User: The target is a STAS domain-containing protein from Clostridium.

Target sequence: MSNKFNFKAESSSKTLFINVRGSFTEEDGKAYIAEYINQVKAIDAKSYKLFLDCTELNVTSQDLSAMLQGCFEMYKNDGFINVQAKIINNAVLKMQLNRLAKNVGLANFEVVS

Starting minibinder: EEEEEEEEDEEEEEELYARLAGMSKAELRRYYRAFMRAIAFLARNGGAPMSRSSRRMLRFLRERLQ

Reply: All structures and outcomes here are predictions, with no experimental measurements behind them.

User: The first trial is R30→H, in the binder's second helix. What happens?

Reply: Predicted affinity falls, and the starting design remains the baseline. Binder R30 forms a salt bridge with target D78, which a shorter, mostly uncharged histidine would probably struggle to keep. The variant cannot be placed reliably on the target, so its contacts are unknown.

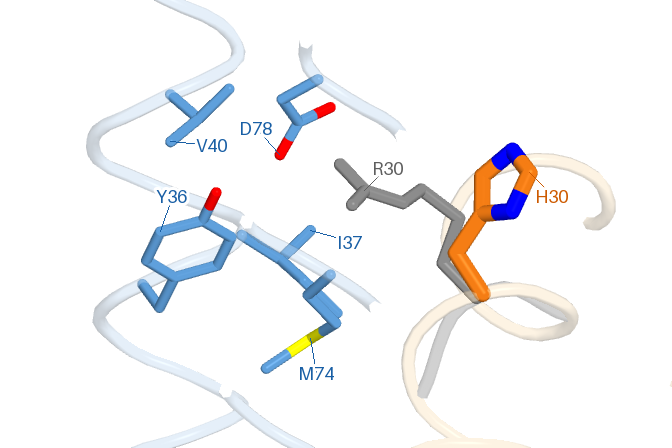
R30→H near target I37, M74 and D78, with the variant laid onto the earlier pose: old side chain gray, new one orange, target residues blue. These views use one predicted model apiece and draw its polar contacts as dashes; some don't hold up in repeat predictions, and the text doesn't count them.

User: What about A38→V, further along that helix?

Reply: Computed binding holds about level, so the baseline stays. The alanine rests against target A66, whereas valine meets target I33 and G70, and the binder shifts. Binder Y31 gains packing against target Y36 and M74 while binder M23 and E27 lose some, so the gains and losses may cancel.

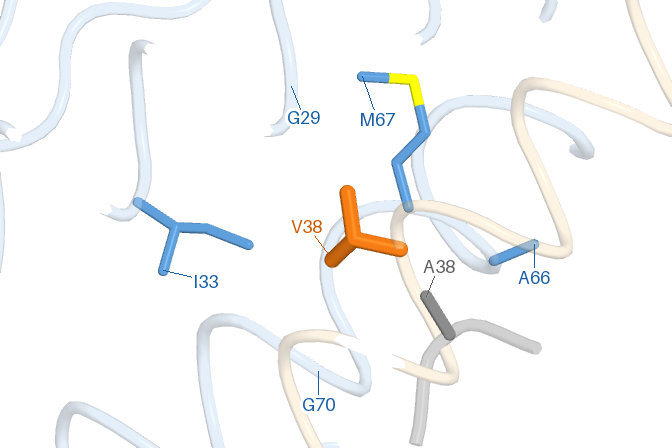
A38→V with target I33, A66 and G70.

User: And D9→V/Y31→F?

Reply: This is expected to be a stronger binder, and it becomes the baseline. Position 9, in helix 1, has no lasting target contact in either form. In helix 2, phenylalanine keeps the tyrosine's packing against target K30, I33 and A34, but gives up target I37 and a hydrogen bond to the backbone of target K30. This trial alone cannot separate the two mutations.

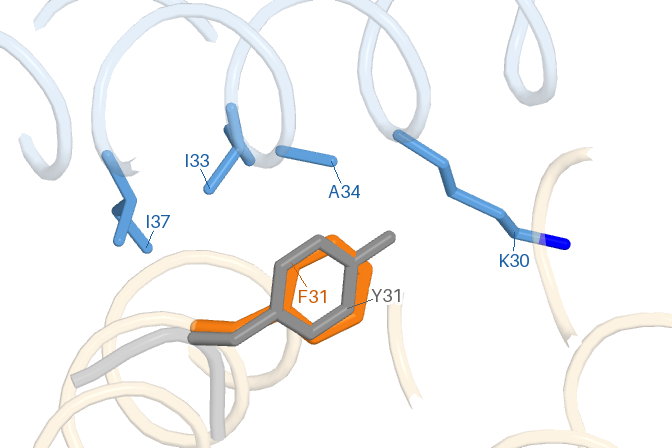
Y31→F with target K30, I33, A34 and I37.

User: How does M57→E, in helix 3, fare?

Reply: Predicted affinity falls sharply, and the mutation is dropped. The methionine only grazes target K30. Glutamate packs against that lysine and forms a salt bridge with it, but also sits close to the negative target E27. Binder S53 loses its hydrogen bond to target K30, and binder F41 leaves target S65. Repulsion may outweigh the new bridge.

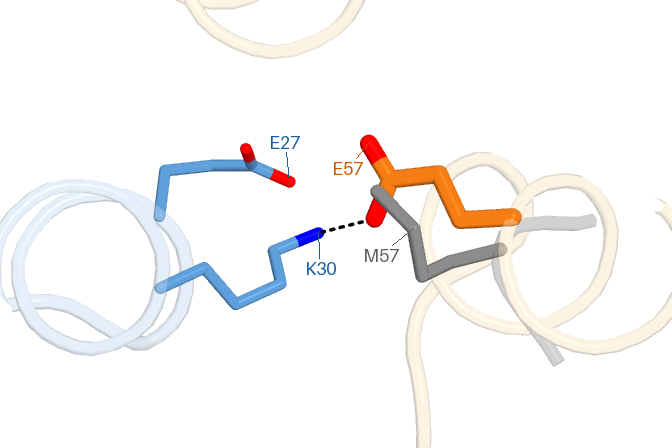
M57→E with target E27 and K30.

User: What does E12→K do in helix 1?

Reply: Computed binding goes up, and K12 joins the baseline. The glutamate has no persistent target contact, and lysine just brushes target D28, so direct contacts explain little. A plausible reason is that a positive charge on this very acidic helix better suits the target's acidic E26, E27 and D28.

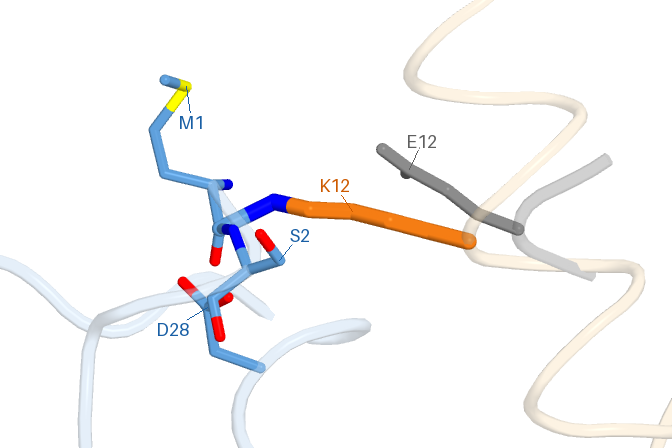
E12→K with target M1, S2 and D28.

User: Next is E3→Q/F41→I.

Reply: The pair is expected to make a weaker binder and is not kept. Position 3, in helix 1, holds no contact either way. In helix 2, F41 lies against target S65 and A66, while isoleucine meets target A66 and Q69. Despite some new packing elsewhere, binder A34 and A38 lose target M74 and A66 respectively, and the baseline's salt bridge from binder R33 to target E73 disappears.

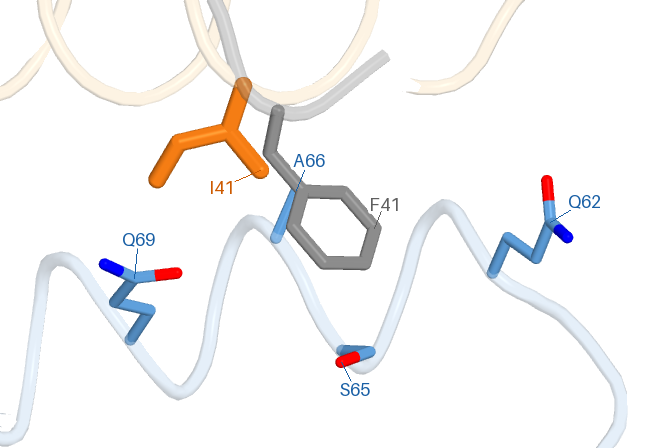
F41→I with target Q62, S65, A66 and Q69.

User: What if F31→Y restores the tyrosine?

Reply: Predicted affinity falls, so F31 stays. Tyrosine regains target I37 and the hydrogen bond to target K30's backbone, but binder R33 loses its bridge to target E73. This single mutation shows that phenylalanine is favored in the current baseline despite touching less. Perhaps accommodating the hydroxyl changes how helix 2 sits.

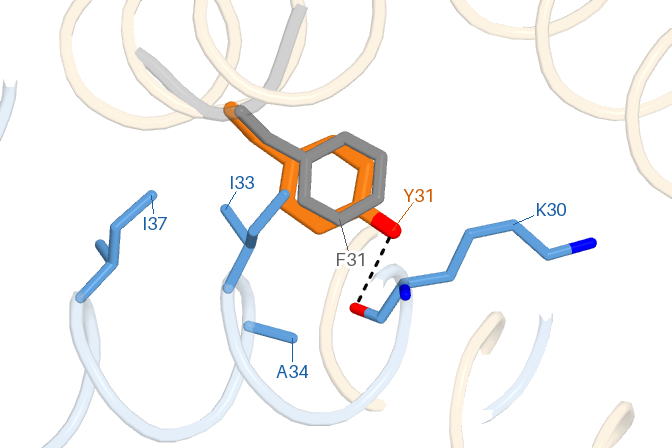
F31→Y with target K30, I33, A34 and I37.

User: And F41→I by itself?

Reply: Computed binding goes down, leaving the baseline as it is. Isoleucine again trades target S65 for Q69, with the same losses at binder R33, A34 and A38, although binder E15 gains a hydrogen bond to target M1's backbone. F41→I is therefore harmful without E3→Q. A flat ring may seat the helix better than a branched side chain.

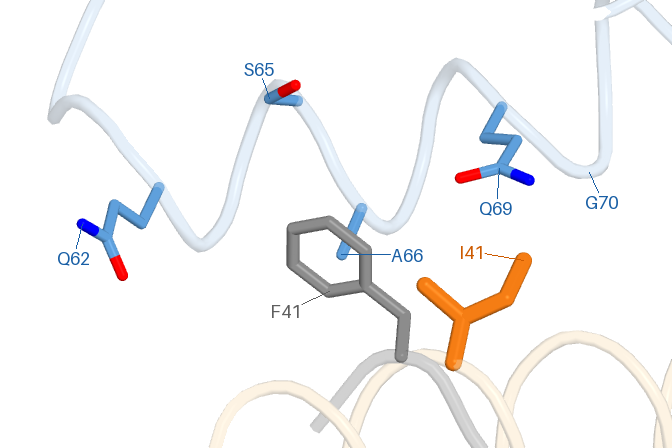
F41→I with target S65, A66, Q69 and G70.

User: What happens with R33→M in helix 2?

Reply: The variant is expected to be a weaker binder and is set aside. Arginine pairs with target E73, whereas uncharged methionine finds no stable partner. Binder E27 picks up packing against target K41, but that apparently cannot replace the salt bridge.

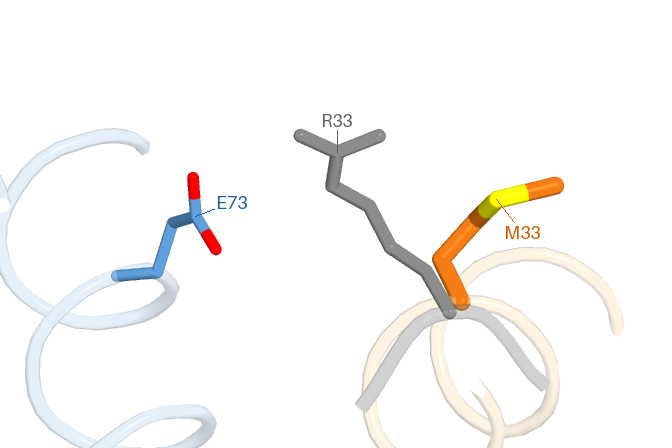
R33→M with target E73.

User: How about A38→I?

Reply: Predicted affinity falls, so alanine is retained. Isoleucine keeps the contact with target A66 and adds target M67, so lost contacts do not explain the result. Space may be limited here: valine was tolerated in the starting design with a shift in pose, and isoleucine is larger still.

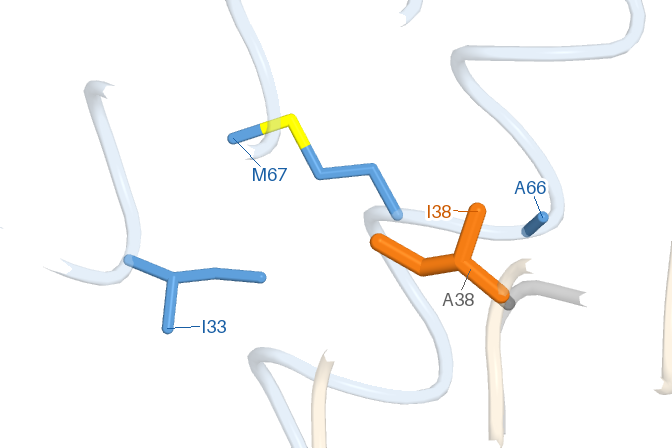
A38→I with target I33, A66 and M67.

User: What comes of R37→N/N45→Q, both in helix 2?

Reply: Computed binding goes down, and neither is carried forward. At position 37, the salt bridge to target E73 becomes a hydrogen bond from a neutral side chain. Position 45 only skims target Q62 before and after. The lost charge pairing is the likelier cause, though neither mutation is tested alone.

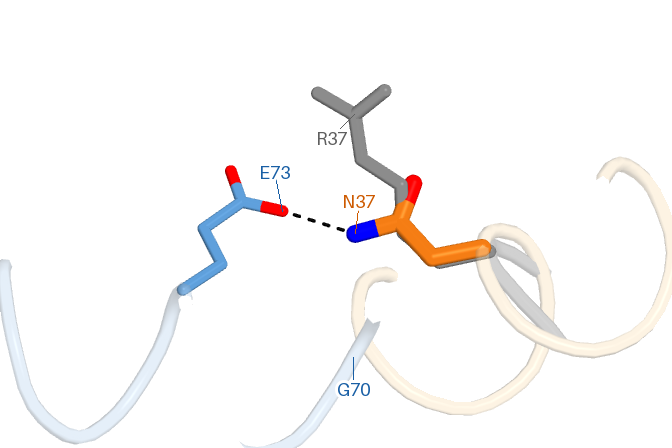
R37→N with target G70 and E73.

User: And M23→F/A38→I?

Reply: Predicted affinity falls, and the baseline stands. In the loop before helix 2, phenylalanine covers target A34 and I37 just as methionine does. Binder I38 now meets target I33 and M67 instead of A66, while binder R33, F41 and L42 each lose a contact. A38→I is unfavorable by itself, so the effect of M23→F remains unclear.

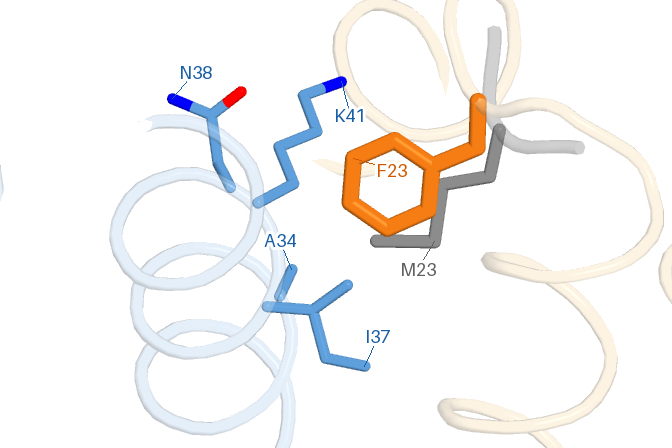
M23→F with target A34, I37, N38 and K41.

User: What about F31→W/S53→Y?

Reply: This is expected to be a much weaker binder, and it is discarded. In the baseline, F31 packs against target K30, I33 and A34, and S53 in helix 3 hydrogen-bonds to target E27 and K30. No dependable binding arrangement emerges for the variant. Either larger ring could crowd the area around target K30, but the blame cannot be assigned.

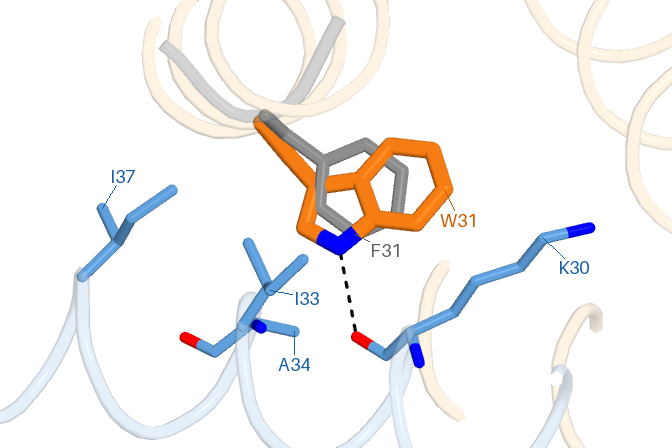
F31→W with target K30, I33, A34 and I37.

User: How does A34→V in helix 2 do?

Reply: Computed binding goes down, so binder A34 stays. Valine keeps the packing against target I33 and M74 and adds target G70. However, binder R33 loses its bridge to target E73, and binder S53 its hydrogen bond to target K30. The extra bulk may nudge the helix away from those partners.

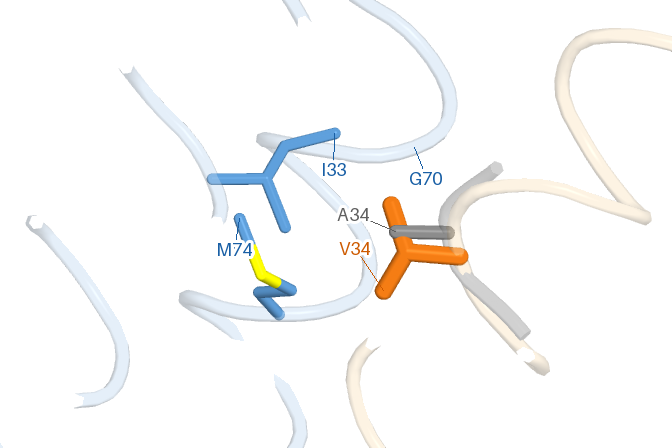
A34→V with target I33, G70 and M74.

User: Now R19→K/S54→F.

Reply: Predicted affinity falls steeply, and both are left behind. In helix 1, lysine preserves the salt bridge to target E35 and the contact with target A34, losing only the packing against E35. In helix 3, phenylalanine gives up the serine's hydrogen bonds to target E26 and K30 and hardly reaches E26. Binder S51 also loses its bond to target E26. Disrupting this polar network probably matters more, though the mutations are not separated.

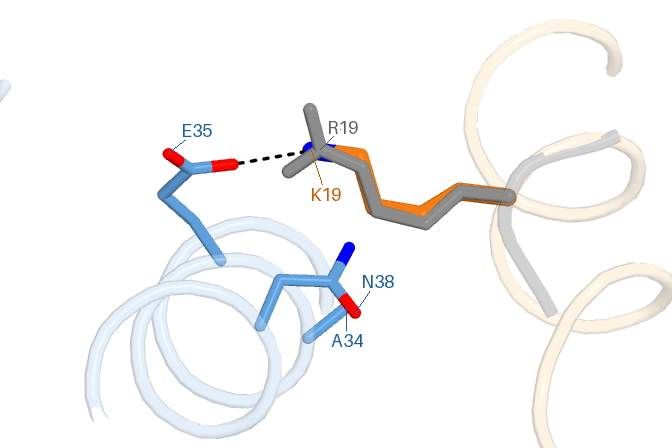
R19→K with target A34, E35 and N38.

User: What does F35→M do in helix 2?

Reply: Predicted affinity is essentially unchanged, and the baseline keeps F35. Both side chains lie against target K30, suggesting that a flexible nonpolar chain can cover the lysine's hydrocarbon stem about as well as a ring. Binder S53 loses its hydrogen bond to target K30, while binder N45 and S51 gain backbone hydrogen bonds to target Q62 and E26 respectively.

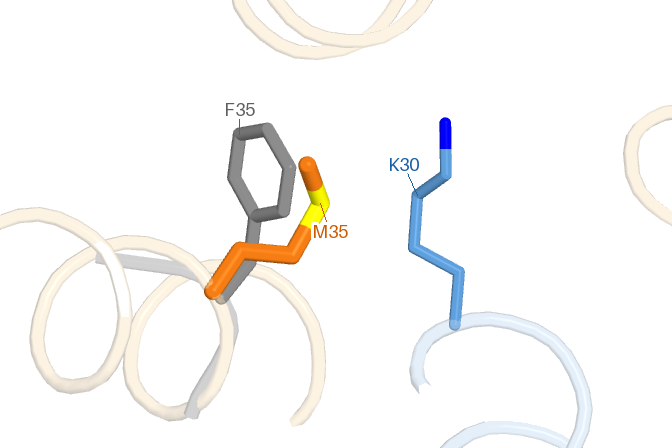
F35→M with target K30.

User: And N45→L?

Reply: Computed binding goes down a long way, so N45 stays. The asparagine makes only glancing contact with target Q62, while leucine packs against target D63. Binder I39 and M57 gain packing, but binder R19, R33 and A38 lose contacts with target A34, E73 and A66 respectively. A nonpolar group beside an aspartate may be costly, and the scattered changes suggest that the binder sits differently.

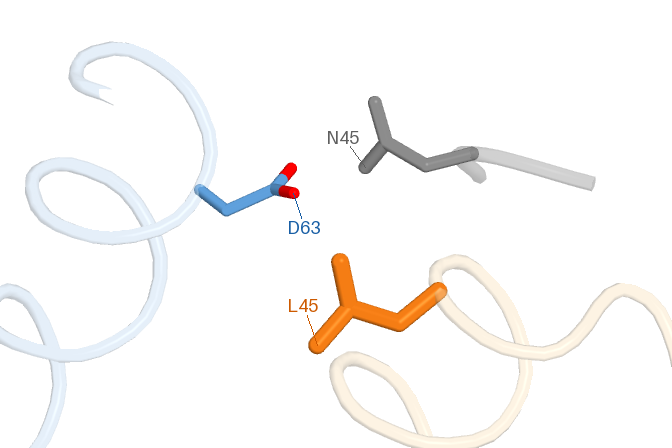
N45→L with target D63, with the old binder laid onto the new pose.

User: What about L42→V/R44→Q in helix 2?

Reply: Computed binding stays about the same, and the baseline is kept. Leucine packs against target Q62 and A66, while the shorter valine only just reaches A66. Position 44 has no regular contact in either form, and binder E27 gains packing against target K41. The leucine's contacts seem dispensable, unless the other changes compensate.

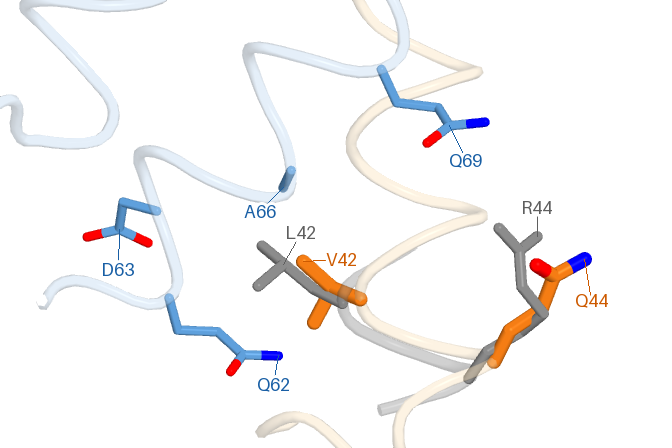
L42→V/R44→Q with target Q62, D63, A66 and Q69.

User: How does F41→V turn out?

Reply: It is expected to be a weaker binder and is not adopted. Valine keeps target A66 but loses S65, and binder R33, A38 and L42 lose target E73, A66 and Q62 respectively. As with isoleucine, a smaller branched side chain seems to support the helix less well than the ring.

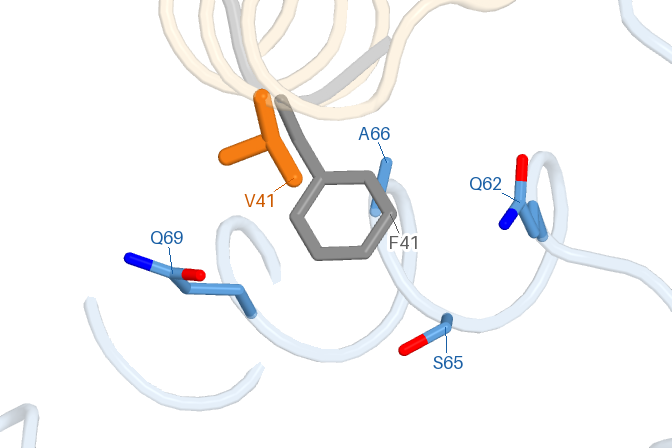
F41→V with target Q62, S65, A66 and Q69.

User: Which design is best overall, and what does this target want?

Reply: The best carries D9→V/E12→K/Y31→F. It is expected to be a much stronger binder than the start, and its modelled interface is confident.

Final sequence: EEEEEEEEVEEKEEELYARLAGMSKAELRRFYRAFMRAIAFLARNGGAPMSRSSRRMLRFLRERLQ

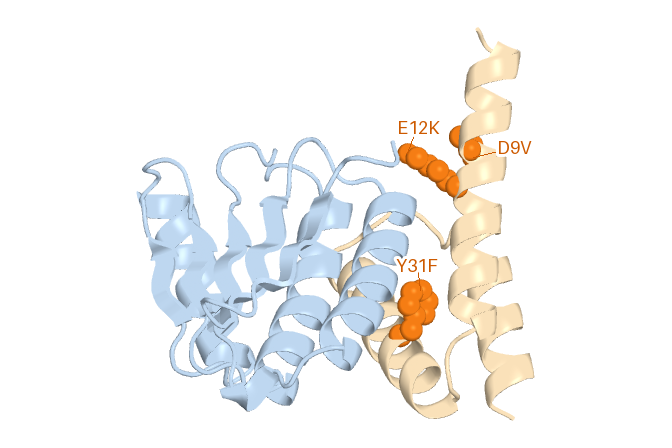
The whole final complex, with the target pale blue, the binder pale orange and side chains that differ from the start as orange spheres.

The predictions favor a nonpolar face on binder helix 2, mixing rings with small residues. Phenylalanine suits position 31, against target K30, I33 and A34, and position 41, against target S65 and A66. Alanine suits positions 34 and 38, although valine at 38 is neutral in the starting design. Position 35 accepts phenylalanine or methionine, and position 42 tolerates valine, at least alongside R44→Q.

Around that face, they favor positive charges toward acidic target residues: binder R30 with target D78, binder R33 and probably R37 with target E73, and binder K12 near target D28. The design also retains salt bridges from binder R19 to target E35 and from binder E27 to target K41. Small polar side chains appear to suit binder positions 51, 53 and 54, which hydrogen-bond to the target patch of E26, E27 and K30.

On the binder, the predictions argue against glutamate at 57, leucine at 45, tyrosine at 31, valine at 34, isoleucine at 38, and isoleucine or valine at 41. Large rings at 53 and 54 are also suspect, though they appear only in paired mutations. An added contact often fails to raise predicted affinity, particularly when established contacts are lost elsewhere.